The target, an iron-sulfur cluster assembly accessory protein from Armatimonadota, had this sequence: MSEMTLDRNIETTPSIVTLTPAAISQVRYLLQKKGNPALGLRLGVKGGGCSGLSYVMNLEENPTEKDHTYEVEGVRVFVDKKSATFLEGVTLDYSTRNLLEGGWVWSNPNAARGCGCGTSFTPK

The starting binder was a nanobody, numbered here sequentially along its chain: QVQLVESGGGLVRTGGSLRLSCAASGSLSSFYLVKWYRQAPGLQREWIATIGSRGLTDYASSVEGRFTGSRENEETVYLYLNNLEPEDTAVYYCEVYDMIRDRSYWGQGTQVTVSS

Predicted starting complex, target first:
């Protein structure tokens, strides 16, 4: 029988950002439509935005050793360790009812303040 | 509103070099993949290079070894065209994909003309 391991090149950690079923479905759709099957989802924060920090979303090929990596239903997720301190416990959802930022919805229980657009926040 | 602007095209002799740029303006300032295409008169648009956010690059065999892509910053990518030949004459386009909006953006193109 096969001796091969399934995920030799992926570090697996507990989820940092929780993806809802709707978010997972949308990411899988985009990966299939536009990306290389090897692509994963980069989530992070950067300085800027109306409230100090902005959420980051990208499709990327590979994590680095500075990333936490986990997998949800075949979607690899990369969160750099620095961003992870701000994103622990955040939920990422997708809704066609709110297309202002493409339908993506962030729920951040650790934010002191969010902006009206929903794409930035003030950390506690 | 996002706009892409290619620049750096021009007329150059065989064996010459050019640096093309692709710059984003507007509300989007960071993209993972920038793709370069070219279209010669009467031909279909041809993919020639992909430049990733971390400097990862991939090239069509027709340009590998002669063209080099690099990322200057979150908004600007370069394509260095070296050892140009007349068959490299084309309009060069960049394309970026915005996953948040599920939309591709294209520039208007920059003309490269290589004379013998």
């Amino acid at each position: 029988m096969s001796e091969m391991t399934l995920d030799r090149n992926i570090e697996t950690t507990p989820s940092i950002v929780t993806l809802t079923p709707a978010a997972i479905s949308q990411v899988r759709y985009l990966l299939q439509k536009k990306g290389n099957p090897a692509l994963g989802l980069r989530l992070g924060v950067k300085g800027g935005g109306c409230s100090g920090l902005s959420y980051v979303m990208n499709l990327e090929e590979n994590p680095t050793e500075k990333d936490h990596t986990y997998e949800v239903e075949g979607v690899r997720v990369f969160v750099d360790k620095k961003s992870a301190t701000f994103l622990e416990g955040v939920t990422l959802d997708y809704s066609t009812r709110n297309l202002l930022e493409g339908g993506w919805v962030w729920s951040n229980p650790n934010a002191a303040r969010g902006c009206g657009c929903g794409t930035s926040f003030t950390p506690k | 509103q996002v706009q892409l602007v290619e620049s750096g095209g021009g007329l150059v002799r065989t064996g010459g070099s050019l640096r093309l740029s692709c710059a984003a303006s507007g509300s989007l300032s960071s993209f993972y993949l920038v793709k370069w295409y070219r279209q010669a008169p009467g031909l279909q648009r041809e993919w020639i290079a992909t430049i990733g956010s971390r400097g990862l690059t991939d090239y069509a065999s027709s340009v590998e070894g002669r063209f080099t892509g690099s990322r200057e910053n979150e908004e600007t990518v370069y394509l260095y065209l070296n050892n140009l030949e007349p068959e490299d004459t084309a309009v060069y386009y960049c394309e970026v994909y915005d996953m948040i909006r599920d939309r591709s953006y294209w520039g208007q193109g920059t003309q490269v003309t290589v004379s013998s």

The site spanned a target helix bearing Leu30, Lys33 and Lys34, a strand running through Met57 to Glu60, and the region from Glu101 to Trp104. The binder's CDR3 made most of the initial contacts, while CDR1 and CDR2 met target Glu60. All structures and binding effects described here came from computation rather than measurement.

The first round tried L56P in CDR2, where the leucine only grazed target Glu61 and Asn62. Predicted binding rose, and the substitution was kept. The proline made no steady target contact, but binder Tyr97 gained one with target Leu59, so a stiffer loop may have helped indirectly.

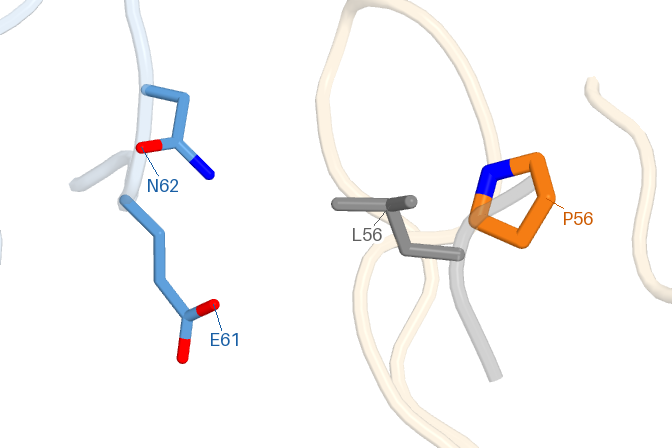
L56P near target Glu61 and Asn62, with the old side chain gray, the new one orange and target residues blue. Throughout, dashed lines are the polar contacts of just the one model drawn; the text counts only contacts that most of the models share.

Round two combined L33F in CDR1 with Y97I in CDR3. Binder Leu33 had brushed target Asn58 and Leu59, while Tyr97 lay against target Lys34 and Leu59. Modelled binding worsened sharply. The variant could not be placed reliably, and the pairing obscured each substitution's part.

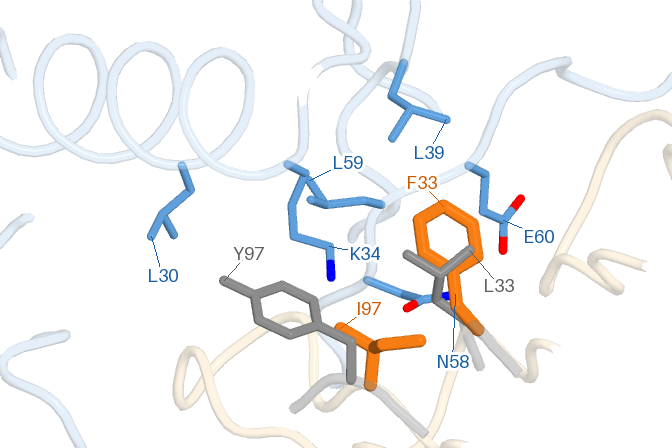
L33F and Y97I, laid onto the earlier pose, near target Lys34, Asn58 and Leu59.

Round three paired I100V and R101Y in CDR3. Binder Ile100 had touched target Met57 and Trp104, with a backbone hydrogen bond to the latter, and Arg101 had formed a salt bridge with target Glu101. The variant was a stronger predicted binder, and both substitutions were carried forward. Valine preserved the isoleucine's contacts, while tyrosine rested against target Glu101 and Gly102. A ring may suit this loop better than an exposed ion pair, although neither change was tested alone.

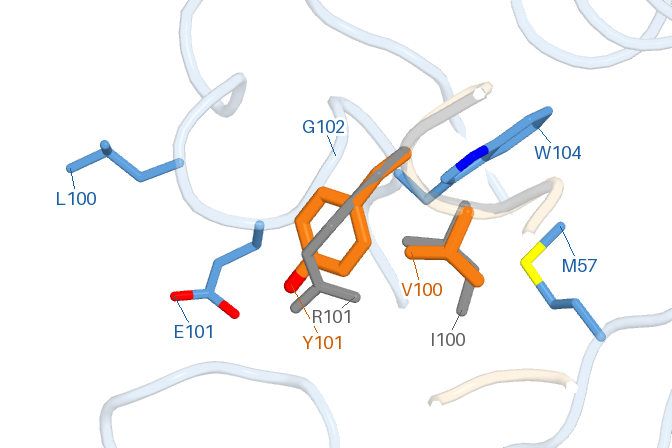
I100V and R101Y with target Met57, Glu101, Gly102 and Trp104.

Y97W followed, replacing the tyrosine that leaned on target Lys34. With it in the sequence, computed affinity was about unchanged, and tyrosine stayed. Tryptophan also reached target Leu30 and Leu59, so a larger ring apparently fitted without adding much.

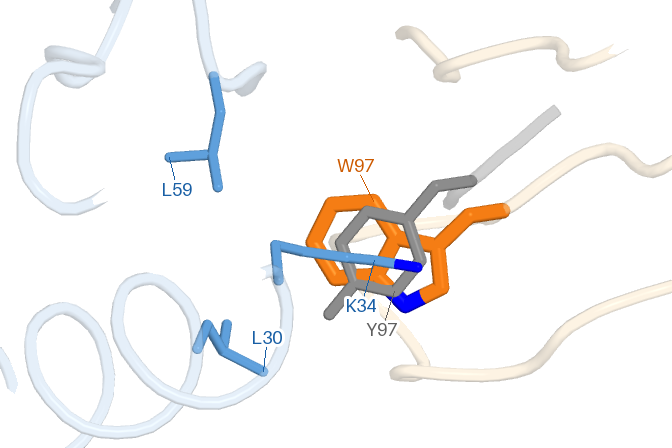
Y97W with target Leu30, Lys34 and Leu59.

Round five applied Y97I alone to the same tyrosine beside target Lys34. It was expected to weaken binding greatly. No dependable pose emerged, suggesting that a short, branched side chain could not replace a flat ring along the lysine's hydrocarbon stem. This substitution could thus have accounted for round two by itself.

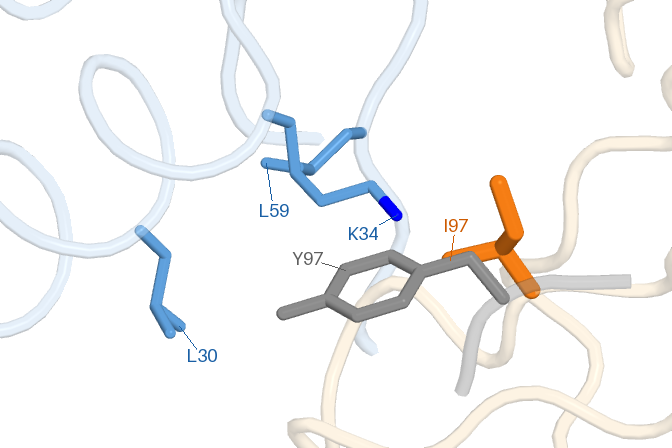
Y97I, laid onto the earlier pose, near target Leu30, Lys34 and Leu59.

Round six tried D102G in CDR3, where the aspartate touched target Leu30 and formed a salt bridge with Lys33. Binding dropped steeply in the model. Glycine scarcely reached Lys33, and binder Val100 lost its backbone hydrogen bond to target Trp104. New contacts elsewhere did not compensate, probably because the charge pair was gone and the loop was looser.

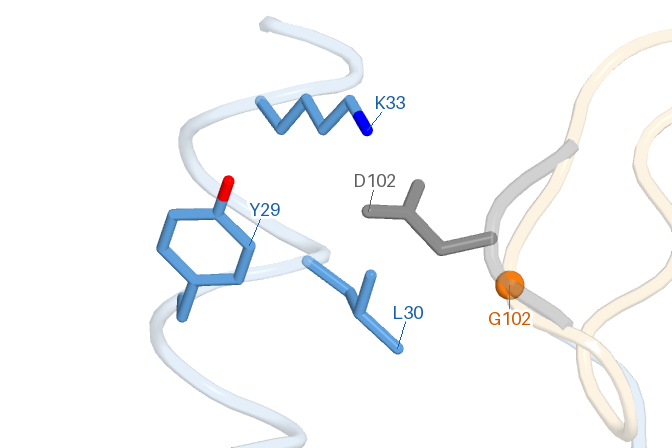
D102G with target Tyr29, Leu30 and Lys33.

In CDR1, S29D and S30V came together. Binder Ser29 had lightly touched target Met57, and Ser30 had hydrogen-bonded to target Asn58. Predicted binding became much worse, with no reliable placement. The added charge or the lost hydroxyl could have been responsible.

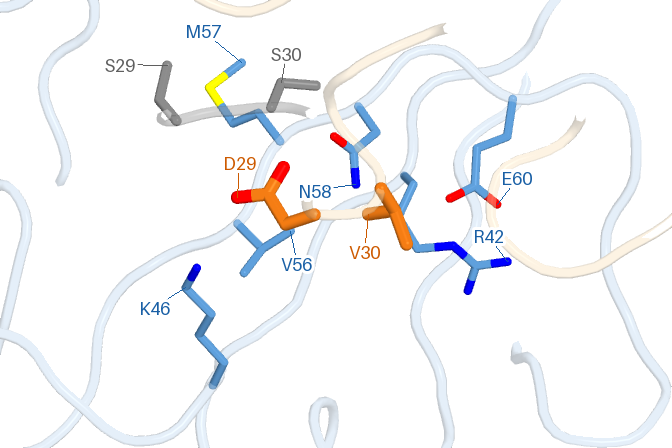
S29D and S30V, laid onto the earlier pose, near target Lys46, Met57 and Asn58.

R54Y replaced a CDR2 arginine that formed a salt bridge with target Glu60 and touched Thr64, but also lay near the positive Arg42. The variant was predicted to bind about as well as the best design so far and was not adopted. Tyrosine nestled against Arg42 and Thr64, so relief from repulsion may have balanced the lost salt bridge.

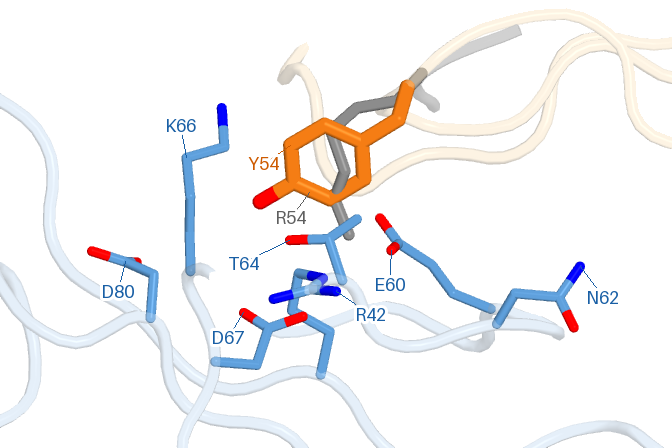
R54Y with target Arg42, Glu60 and Thr64.

Round nine introduced D102W at the aspartate paired with target Lys33. With tryptophan there, computed affinity was far lower. The complex could not be modelled with confidence, plausibly because the bulky ring offered the lysine no countercharge and may have crowded the helix.

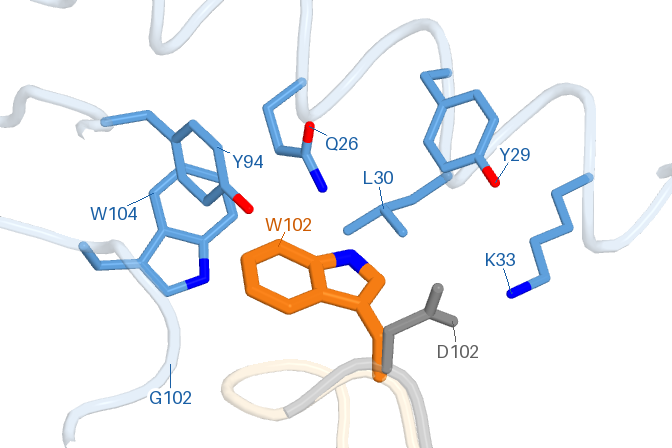
D102W, laid onto the earlier pose, near target Tyr29, Leu30, Lys33 and Trp104.

S30E altered the binder serine that hydrogen-bonded to target Asn58. It was expected to leave binding much as it was, and serine was retained. Glutamate instead formed a salt bridge with target Lys46, apparently trading one polar interaction for another of similar worth.

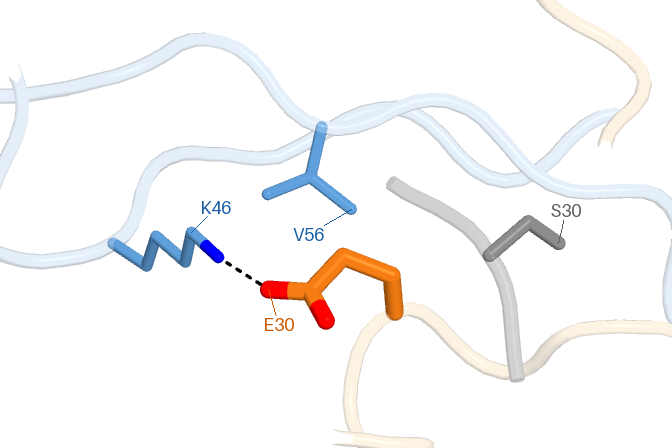
S30E with target Lys46 and Val56, the old binder laid onto the new pose.

Round eleven tried D102T, again at the aspartate contacting target Leu30 and Lys33. Modelled binding fell heavily, and no trustworthy pose was found. Threonine is polar and close to aspartate in size, which pointed to the negative charge as the missing feature.

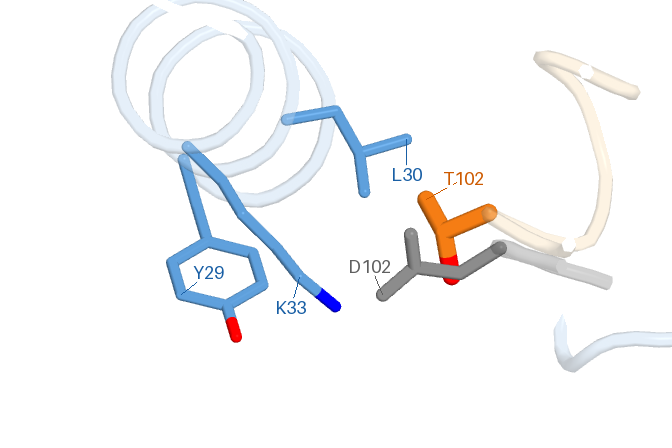
D102T, laid onto the earlier pose, near target Tyr29, Leu30 and Lys33.

Next came S53G in CDR2 with M99L in CDR3. Binder Ser53 had hydrogen-bonded to target Glu60, while Met99 lay among target Leu30, Leu41, Met57, Asn58 and Leu59. Predicted binding worsened. Glycine made no lasting contact, and leucine, shorter than methionine, no longer reached Leu41. Either loss could have explained the decline.

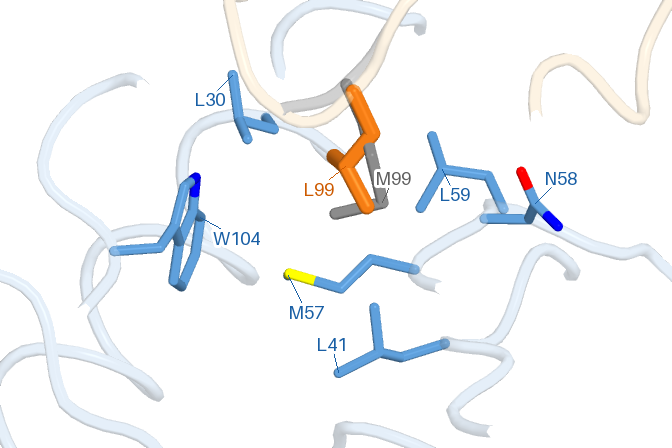
M99L with target Leu30, Leu41, Met57, Asn58, Leu59 and Trp104.

Y97L revisited the tyrosine lying against target Lys34. This variant was a far weaker predicted binder than the best design so far. Like the isoleucine variant, it lacked a credible pose, reinforcing the inference that this position needed an aromatic ring and that hydrophobicity alone was insufficient.

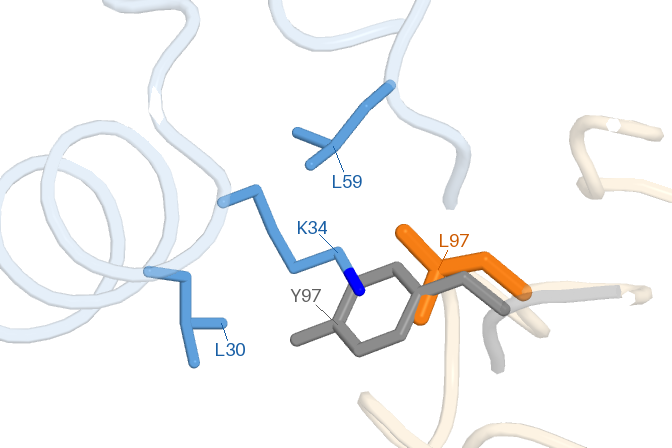
Y97L, laid onto the earlier pose, near target Leu30, Lys34 and Leu59.

Round fourteen joined Y32H, at a CDR1 tyrosine touching target Asn58, with D102Y, at the partner of target Lys33. With both present, computed affinity was much lower and the placement uncertain. Every earlier replacement of binder Asp102 had fared similarly, so little could be concluded about the histidine.

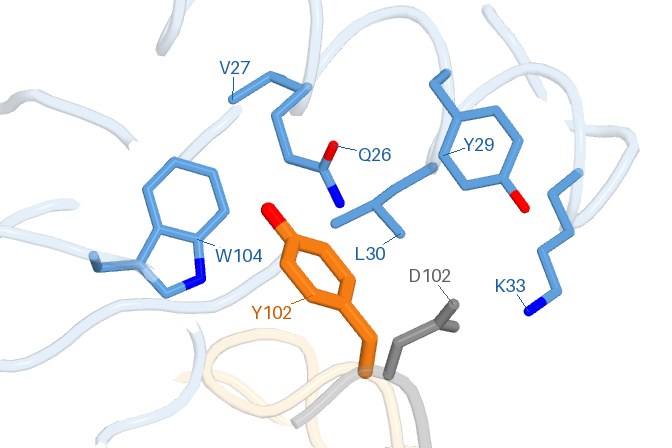
D102Y, laid onto the earlier pose, near target Tyr29, Leu30, Lys33 and Trp104.

L33P changed a CDR1 leucine that then only skimmed target Leu39 and Leu59. It was expected to improve binding greatly and was adopted. The pose shifted, bringing proline against target Asn58 and Glu60. Binder Phe31 gained contact with target Val56, Ser53 made a backbone hydrogen bond to target Glu60, and Arg54 settled against target Arg42, although Val100 lost its backbone hydrogen bond to target Trp104. The benefit probably came from this broader reseating of the loops.

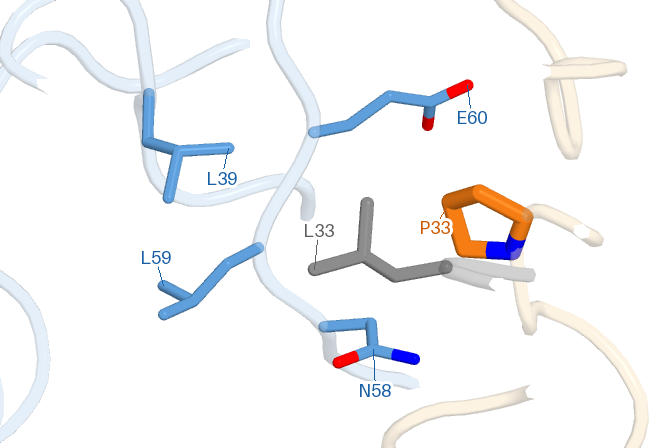
L33P with target Leu39, Asn58, Leu59 and Glu60.

Round sixteen tried G52P in CDR2, where the glycine made only glancing contact with target Glu60. Binding held roughly steady in the model, and glycine remained. Proline touched Glu60 just as lightly, while binder Arg54 lost its packing with target Arg42 and its hydrogen bond to the Val45 backbone. Any gain in rigidity may have been offset by such losses.

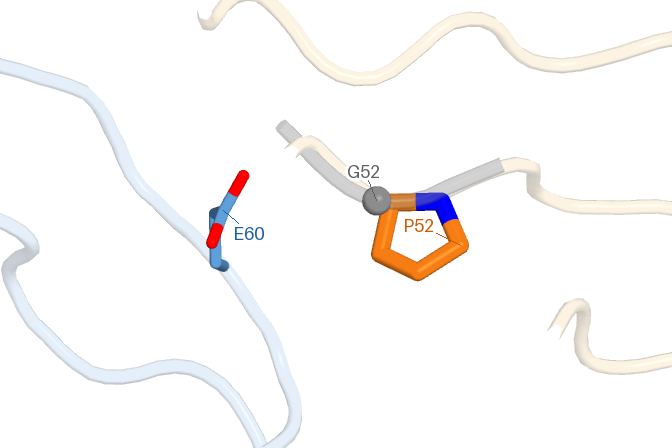
G52P beside target Glu60.

P33Q then replaced the binder proline resting on target Asn58 and Glu60. Predicted binding improved, and glutamine was kept. It retained only the Glu60 contact, and binder Ser53 and Gly55 lost their hydrogen bonds to that residue. The contacts did not explain the gain, but proline itself was evidently not essential.

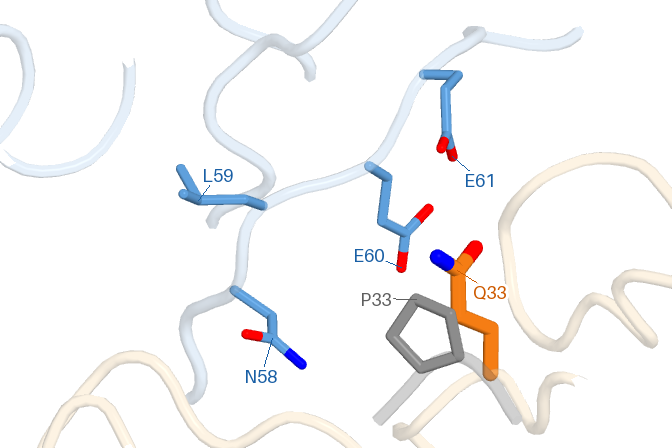
P33Q with target Asn58, Leu59, Glu60 and Glu61.

Y32D was made at the binder tyrosine adjoining target Asn58. The variant was a much weaker predicted binder than the best design so far. Aspartate sat against the likewise negative target Glu60, the pose moved, and binder Phe31 lost contact with target Arg42, Val56 and Met57. Repulsion, together with removal of the ring, probably unseated CDR1.

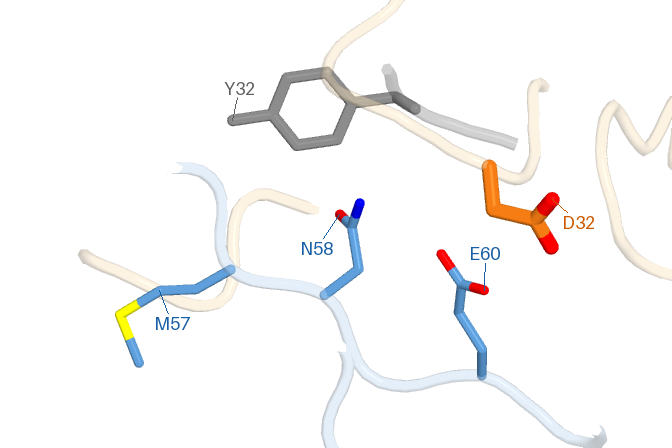
Y32D with target Met57, Asn58 and Glu60.

The best design overall came from round seventeen and carried L33Q, L56P, I100V and R101Y. It was predicted to bind far better than the starting nanobody, through a confidently modelled interface.

Its sequence was: QVQLVESGGGLVRTGGSLRLSCAASGSLSSFYQVKWYRQAPGLQREWIATIGSRGPTDYASSVEGRFTGSRENEETVYLYLNNLEPEDTAVYYCEVYDMVYDRSYWGQGTQVTVSS

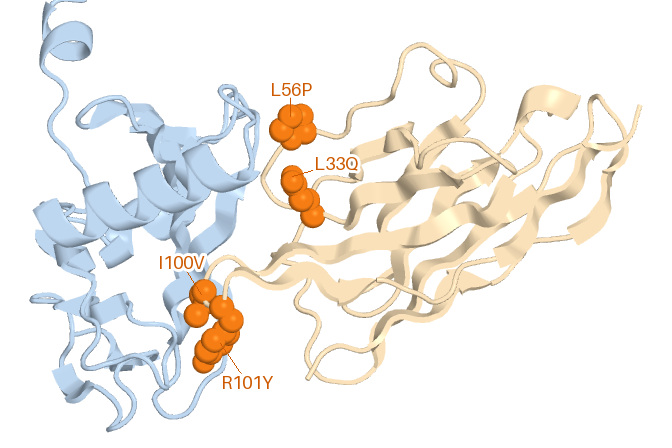
The whole final complex, with the target pale blue, the binder pale orange and side chains differing from the start shown as orange spheres.

Taken together, the predictions favored a CDR3 with aspartate at 102 to pair with target Lys33, and an aromatic residue at 97 to cover target Lys34 and Leu59. Between them, Met99 reached toward target Leu41, Met57 and Trp104, Val100 met Met57 and Trp104, and Tyr101 lay along target Glu101 and Gly102, although these choices were tested only in paired substitutions.

In CDR1, the predictions favored Phe31 and Tyr32 seated against the target strand around Asn58, with glutamine or, less strongly, proline in place of leucine at 33, beside target Glu60. Proline was preferred to leucine at binder position 56, while positions 30, 52 and 54 each tolerated an alternative without gain. The changes to avoid were uncharged residues at 102, aliphatic residues at 97, and an acidic residue at 32, next to the target's own Glu60.